Engineer: The target is DNA-directed RNA polymerase subunit beta from Pseudomonadota, possibly just one domain of it.

Target sequence: MSSTQQINIMVVIDTDKLLQDHSTLSQDPNNPTGLAHDCQYMVCVGSRGAVTGQGGADIKFQANVGDDVCFMGTSVYGNSDSAVVIYGIVPRGNPSTNVFNEFEYNSITRDGAAMPNDKSPGRNGLPAVNKPANFSSFDAKVATKGTEAFLVRMAVYTLADDGETQKLKGYCYWDPTITVA

Starting binder sequence: SPQAQFREEMLYMYQQAVQILEQKVEAIESSPDADSEEGQKQVDRIRRILRRFRRVIRKLLREREADQ

The two are predicted to dock like this:
């Protein structure tokens, strides 16, 4: 069998806990605030076998060399009240083995989601407006089975006082251990 | 259509995430951690995530039905 498997990891960030623990976050994306491993819930779908650490801040899944791995970030609010955008996944330090090739940013825009118009002339939500729903992911191929630590860098947004717009709170990261078996 | 295919992929992902997180809650509740403060806090956090994800799933299912 030489078919390629797609493995998807949803990175769920408990933004309530994160913001409770961090009243401020770095404003420099090149120098993000480091987080403890207590607000991250990674959910792996499409593993070739058993997954260890489901819903945790570190994860082990099964894959073959050449399989595709996709990391997608979201908040516990589905990015509606507070939002999380992953902007980097890089190896921590100088690893002796690279489990993945270089992660590449991928932007997935869901065009044309019909939404109530909050500026509707008739005050009834019409005409509906199309707003892009943007998803982003970081994609890589498995290069070598093994264990490696990474820095997962994230931008955090919070809901503004108007209840409708999101403002940048800051930049943060944590360093998950990811094992491919 | 591309929008419908994307919706089906997201629906699948959220449904799998709910199943996986439900299993994690069951694992915690059937372990010694069921009685610890930390275990109870973790279950509470995961249950909040589950409520939000189930809401997302319902929305996606309604959107699928509307496209019929």
């Amino acid at each position: 069998m030489s078919s390629t498997q797609q493995i998807n990891i949803m990175v769920v960030i408990d933004t309530d806990k994160l913001l409770q623990d961090h009243s401020t976050l770095s404003q420099d994306p090149n120098n993000p605030t480091g987080l403890a491993h207590d607000c991250q819930y990674m959910v792996c779908v499409g593993s070739r076998g058993a997954v260890t650490g489901q819903g945790g801040a570190d994860i082990k899944f099964q894959a073959n060399v050449g399989d595709d791995v996709c990391f997608m970030g979201t908040s516990v609010y589905g990015n509606s009240d507070s939002a999380v955008v992953i902007y980097g996944i890089v190896p921590r330090g100088n690893p002796s083995t690279n489990v993945f090739n270089e992660f590449e940013y991928n932007s997935i825009t869901r065009d044309g989601a019909a939404m109530p118009n909050d500026k509707s002339p008739g005050r009834n939500g019409l005409p509906a407006v199309n707003k892009p729903a943007n998803f982003s992911s970081f994609d890589a191929k498995v290069a070598t089975k093994g264990t490696e630590a990474f820095l997962v860098r994230m931008a955090v947004y919070t809901l503004a006082d108007d209840g409708e717009t999101q403002k940048l709170k800051g930049y943060c990261y944590w360093d998950p251990t990811i094992t491919v078996a | 259509s591309p929008q419908a295919q994307f919706r089906e992929e997201m629906l699948y992902m959220y449904q799998q995430a709910v199943q996986i997180l439900e299993q994690k809650v069951e694992a915690i509740e059937s372990s010694p951690d069921a009685d610890s403060e930390e275990g109870q806090k973790q279950v509470d956090r995961i249950r909040r995530i589950l409520r939000r994800f189930r809401r997302v799933i319902r929305k996606l299912l309604r959107e699928r039905e509307a496209d019929q």

Analyst: All the structures and binding outcomes here are predictions from modeled complexes, not measurements.

Engineer: In what direction, if any, would Q16K/K24R/R45E/L60Q in the binder move binding?

Analyst: Sharply downward, by prediction, with no reliable docking. In the starting design, our template, Q16 rests on target V45, and K24 lies against target Q54 and G55, hydrogen bonding to the Q54 backbone. Arginine may not reproduce that fit. R45E should ease repulsion from target K17, and L60 only grazes the target, but their separate effects are unknown.

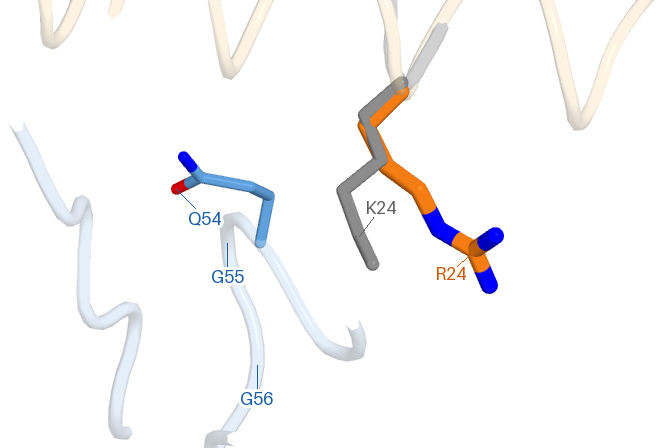
K24R on the template's pose near target Q54, G55 and G56, with the old side chain gray, the new one orange and target residues blue. The close-ups each come from a single predicted structure, whose polar contacts are dashed; the text counts only contacts that most of the models share.

Engineer: What is the expected affinity change for M10I/I20V/K24I/E63D?

Analyst: A large decrease, and the complex becomes uncertain. On the first helix, binder M10 contacts target F135, and I20 covers target V43 and Q54. Isoleucine at 24 cannot make lysine's hydrogen bond, and the shorter D63 may miss the salt bridge to target R110. Any of these could contribute.

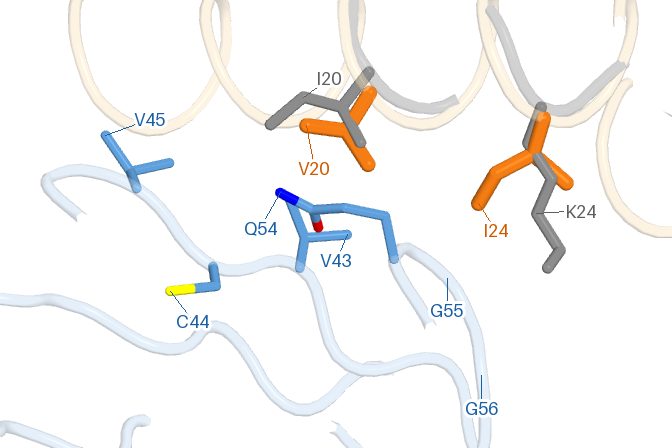
I20V and K24I on the template's pose, near target V43, V45, Q54 and G55.

Engineer: Is binding better after F6L/I20V, or not?

Analyst: Not. It is predicted to be much worse, with no dependable pose. Binder F6 sits against target I108, R110 and F135, where a flat ring may fit better than leucine. Valine also trims a carbon from the contact with target V43, so the cause is unresolved.

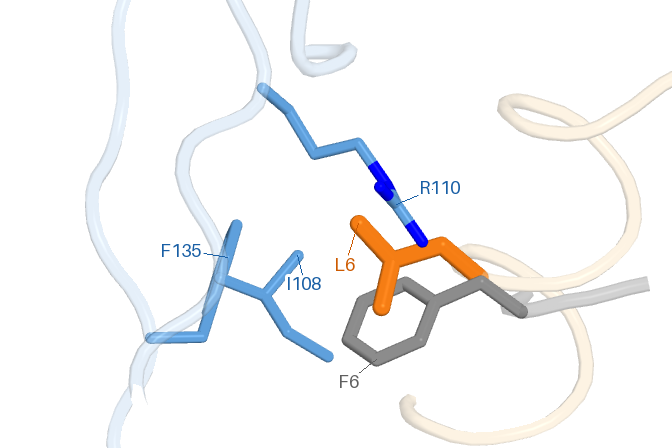
F6L beside target I108, R110 and F135.

Engineer: What does Y12H do to the binder's affinity?

Analyst: It lowers the predicted affinity greatly, and the binder finds no settled position. Y12, on the first helix, only brushes target V45. Histidine is smaller and more polar, but so slight a contact doesn't explain the loss.

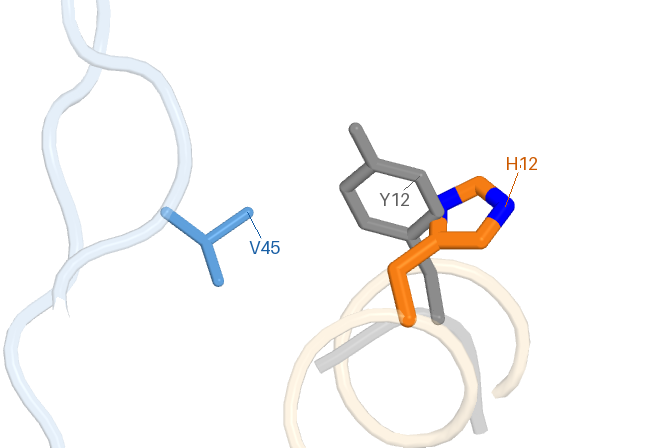
Y12H beside target V45.

Engineer: I'm thinking about F6K/R45G. Worth it?

Analyst: Probably not; binding is predicted to fall steeply, with no convincing complex. Lysine replaces the ring against target I108 and F135 and brings positive charge near target R110. Glycine removes the like charge near target K17 but could loosen the binder's second helix.

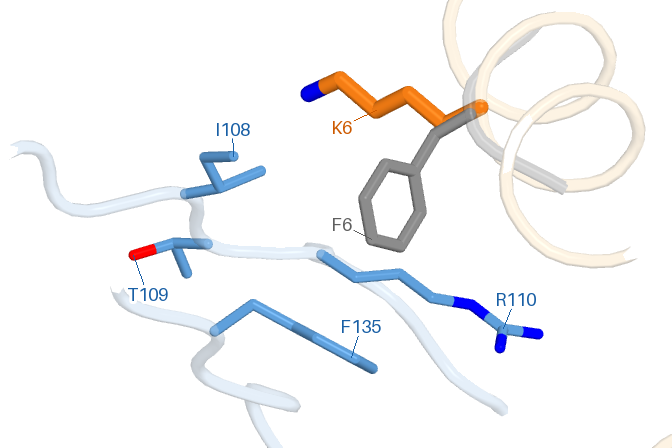
F6K on the template's pose, near target I108, R110 and F135.

Engineer: True or false: M10Y/R52L makes it a weaker binder.

Analyst: True, far weaker in the prediction, and its placement is unclear. Tyrosine may be too rigid where binder M10 meets target F135. On the second helix, R52 lies along target V76 and Y77, which leucine might be expected to suit. Neither substitution can be blamed separately.

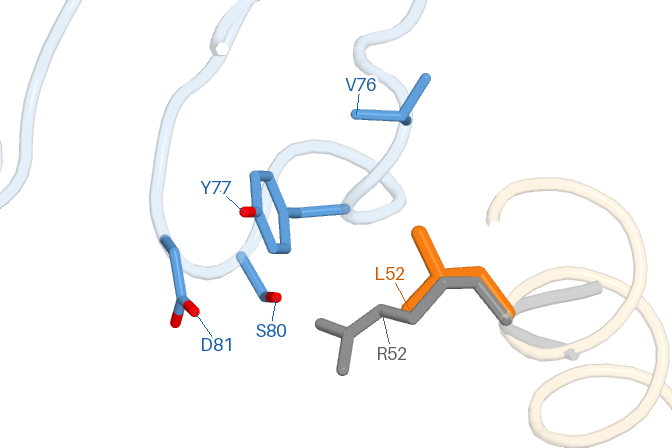
R52L on the template's pose, near target V76, Y77, S80 and D81.

Engineer: Which way, if any, would P2A/E9F move binding?

Analyst: Strongly upward, the prediction says. Position 2 has no lasting target contact before or after. E9 had none either, but F9 reaches target N8 and M72, giving methionine a nonpolar ring to lie against. Binder M13 also gains target M72, and F53 gains target V76. The new ring is the likelier cause, though it isn't isolated. This variant becomes the template.

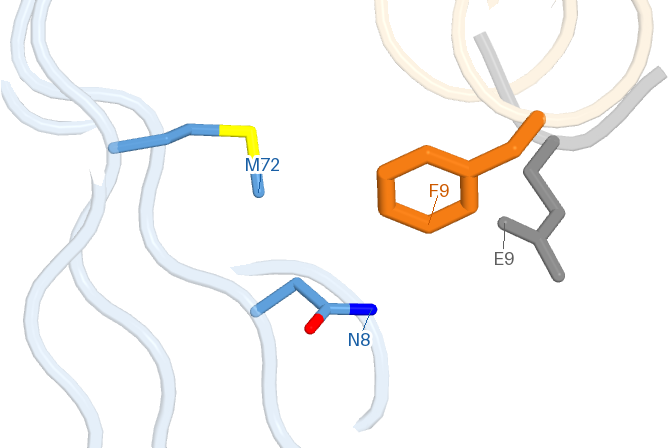
E9F beside target N8 and M72.

Engineer: What affinity change is expected for F9V/M10I?

Analyst: A large decrease, without a trustworthy pose. Valine is probably too short to reach target N8 and M72 as F9 does, and isoleucine alters the contact with target F135. Both branch close to the backbone, which helices tend to disfavor.

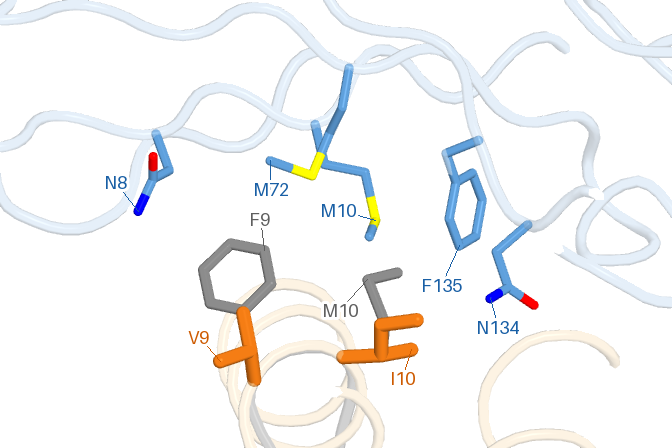
F9V and M10I on the template's pose, near target N8, M72 and F135.

Engineer: Is binding better after F53N?

Analyst: No, the modeled binding is far worse and the docking unreliable. F53, on the second helix, covers target V12 and V76. A small polar amide probably cannot fill the space against those two valines.

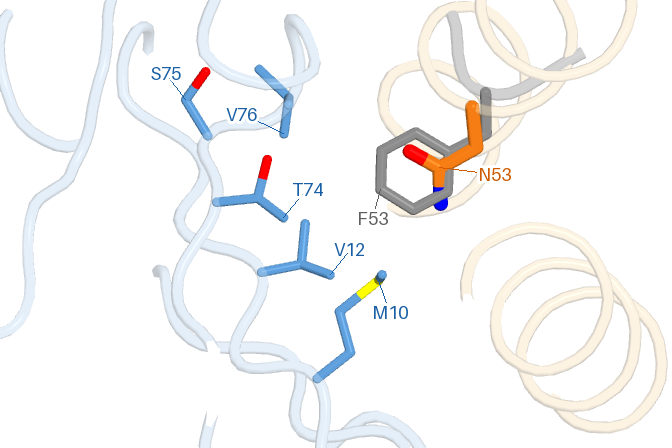
F53N on the template's pose, near target V12, T74, S75 and V76.

Engineer: What does I20Q/R45M do to affinity?

Analyst: It cuts the predicted affinity sharply, leaving no clear binding mode. Glutamine puts a polar group where I20 meets nonpolar target V43, a plausible cost. Methionine removes the like charge beside target K17, but any benefit is hidden in the pair.

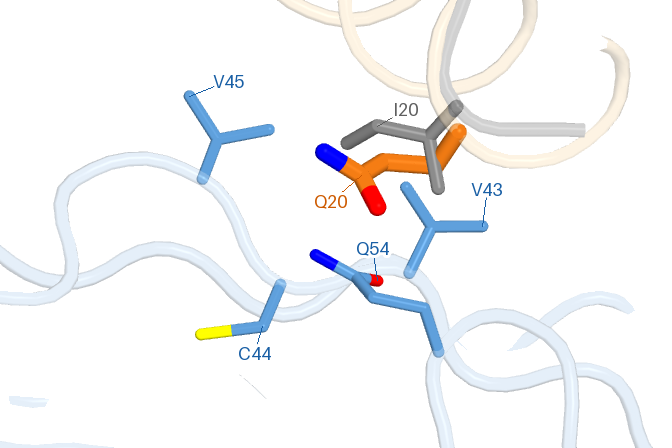
I20Q on the template's pose, near target V43, V45 and Q54.

Engineer: Would Y12F/M13Y/Q16L/R48E be worth making?

Analyst: Probably not; a large loss is predicted, with no stable placement. Binder Y12 and Q16 both touch target V45, while M13 nestles among target N8, M10, V45 and M72, where tyrosine may be too bulky. R48E also turns a salt bridge with target D14 into likely repulsion.

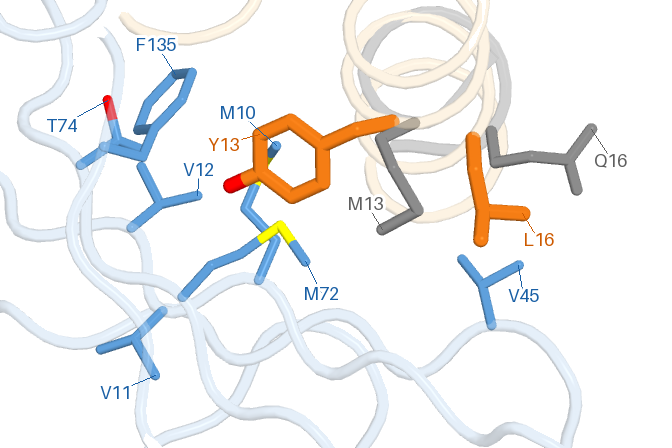
M13Y and Q16L on the template's pose, near target M10, V45, M72 and T74.

Engineer: True or false: R52E weakens binding.

Analyst: False, it is predicted to strengthen it. R52 touches target V76 and Y77, whereas E52 keeps only Y77, so the contacts don't explain the gain. Glutamate may suit the target's positive groups or temper the binder's arginine-rich second helix, but that is conjecture. The template now carries E52.

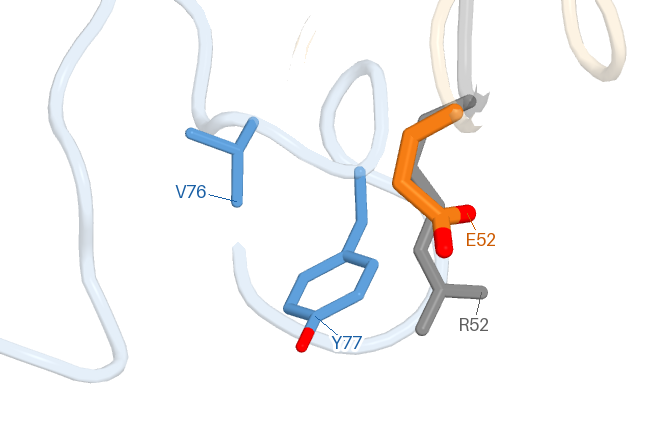
R52E beside target V76 and Y77.

Engineer: In what direction would M13Q/K24S move binding?

Analyst: Far downward in the model, with the pose in doubt. Glutamine is about methionine's size but brings polarity among target M10, V45 and M72. Serine is probably too short to keep K24's hydrogen bond to the target Q54 backbone or its contact with G55.

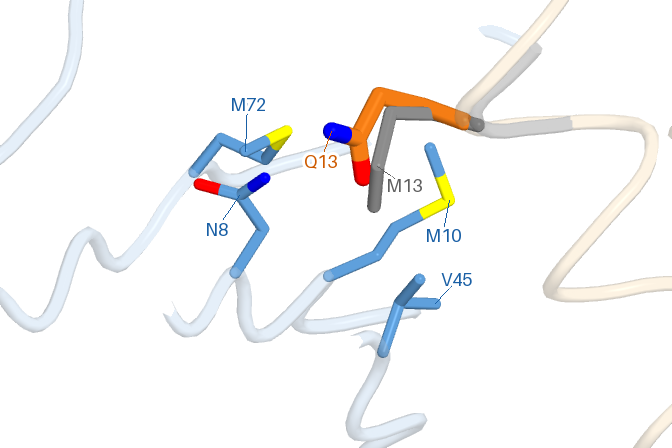
M13Q on the template's pose, near target N8, M10, V45 and M72.

Engineer: What is the expected affinity change for F6L/M13E/Y14Q/E63H?

Analyst: A large decrease, and no credible complex emerges. Glutamate puts a charge into binder M13's largely nonpolar site. Binder Y14 lies on target M10 and G78 and hydrogen bonds to T74, a combination glutamine may not manage. The F6 ring and the salt bridge from E63 to target R110 go too, so there are several suspects.

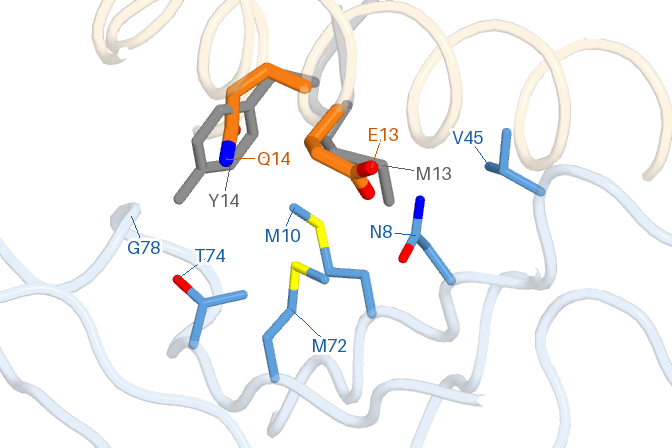
M13E and Y14Q on the template's pose, near target M10, M72, T74 and G78.

Engineer: Is binding better after I49K/F53Y, or not?

Analyst: Not. The prediction is much worse, with no firm docking. I49, on the second helix, sits among target V12, Y41 and V76, where lysine's charge could be costly to bury. Tyrosine adds a hydroxyl that may crowd F53's site on target M10, V12 and V76.

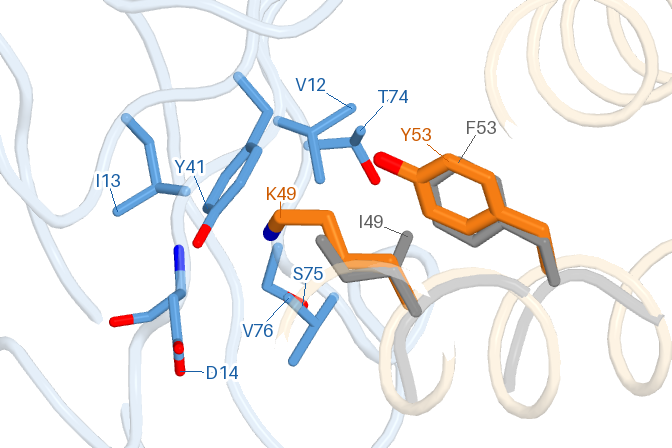
I49K and F53Y on the template's pose, near target V12, D14, Y41 and V76.

Engineer: What does L21D/I49L/E52D/F53Y do to affinity?

Analyst: It lowers the computed affinity greatly, and the binder's position is unresolved. Aspartate replaces L21's nonpolar contact with target V43 with a charge. Leucine reshapes position 49, and D52 has less reach toward target Y77. Tyrosine at 53 appears again, but in company, so its own effect is uncertain.

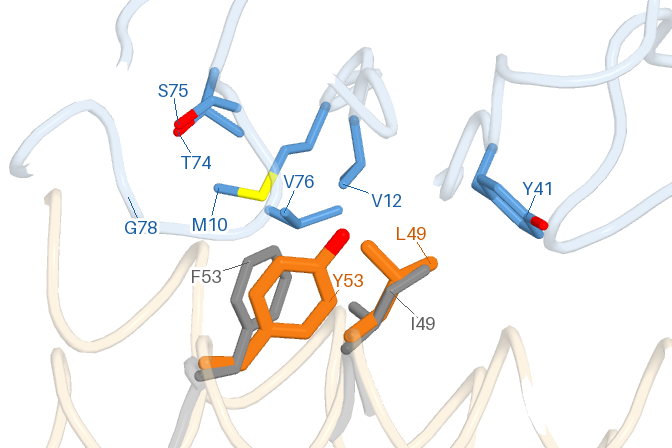
I49L and F53Y on the template's pose, near target M10, V12, Y41 and V76.

Engineer: I'm considering Q3E/Q5E/I20V/F53H. Worth it?

Analyst: Probably, yes. A gain in binding is predicted, and this becomes the template. H53 gives up target M10 but still covers V12 and V76, and adds hydrogen bonds to the backbone of target S75 and V76. V20 keeps target V43 and Q54, so valine is tolerable here. E3 loses glutamine's contact with target R110, and position 5 stays off the interface.

Nearby, binder L21 shifts from target V43 to Y41, K24 gains Y41 while losing its bond to Q54, and binder Q42 hydrogen bonds to Y41. Histidine's new bonds are an attractive explanation, but the four substitutions share the credit.

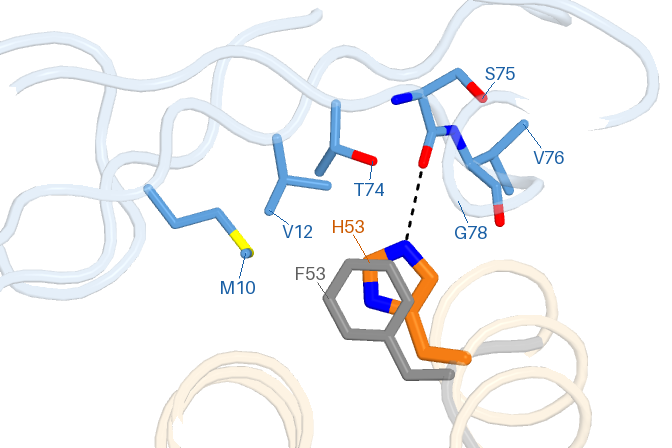
F53H beside target M10, V12, S75 and V76.

Engineer: True or false: V20A/H53N makes it a weaker binder.

Analyst: True, it is predicted to be much weaker, with no reliable pose. Alanine offers little to target V43 and Q54. Asparagine can hydrogen bond, but lacks a ring to cover target V12 and V76. Together with F53N, this suggests that polarity alone is not enough at 53.

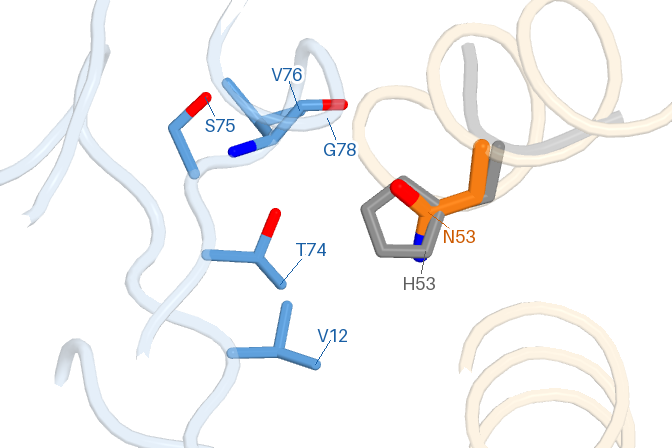
H53N on the template's pose, near target V12, T74, S75 and V76.

Engineer: Which design comes out best overall?

Analyst: The one carrying P2A/Q3E/Q5E/E9F/I20V/R52E/F53H. Its modeled interface is confident, and its predicted binding is far better than the starting design's.

Final sequence: SAEAEFREFMLYMYQQAVQVLEQKVEAIESSPDADSEEGQKQVDRIRRILREHRRVIRKLLREREADQ

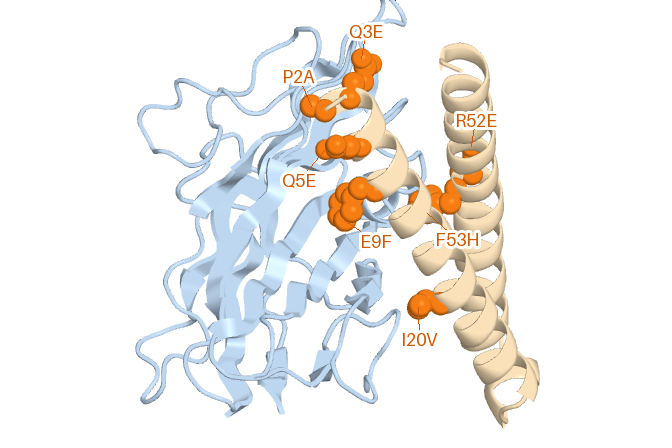
The final complex, with the target pale blue, the binder pale orange and the side chains that differ from the start as orange spheres.

Engineer: So what does this target want from a binder?

Analyst: The predictions favor broad nonpolar coverage of its strands and adjoining loops. On the binder's first helix, that means aromatic rings at 6, against target I108 and F135, and at 9, against N8 and M72. Y12 borders target V45, flexible M13 fits among N8, M10 and V45, and Y14 bonds to T74. Isoleucine or valine at 20 covers target V43, while K24 reaches the backbone around G55.

On the second helix, they favor nonpolar I49 against target Y41 and V76, positive R48 near D14 or D16, and glutamate over arginine at 52. Position 53 appears to need a compact ring over target V12 and V76, with histidine also able to bond to the backbone.

The clearest things to avoid are histidine at 12 and asparagine at 53, each predicted to be very costly alone. Losing the rings at 6 or 9, or putting polar or charged groups at 13, 20, 21 or 49, also looks unfavorable, though that evidence comes only from combined substitutions.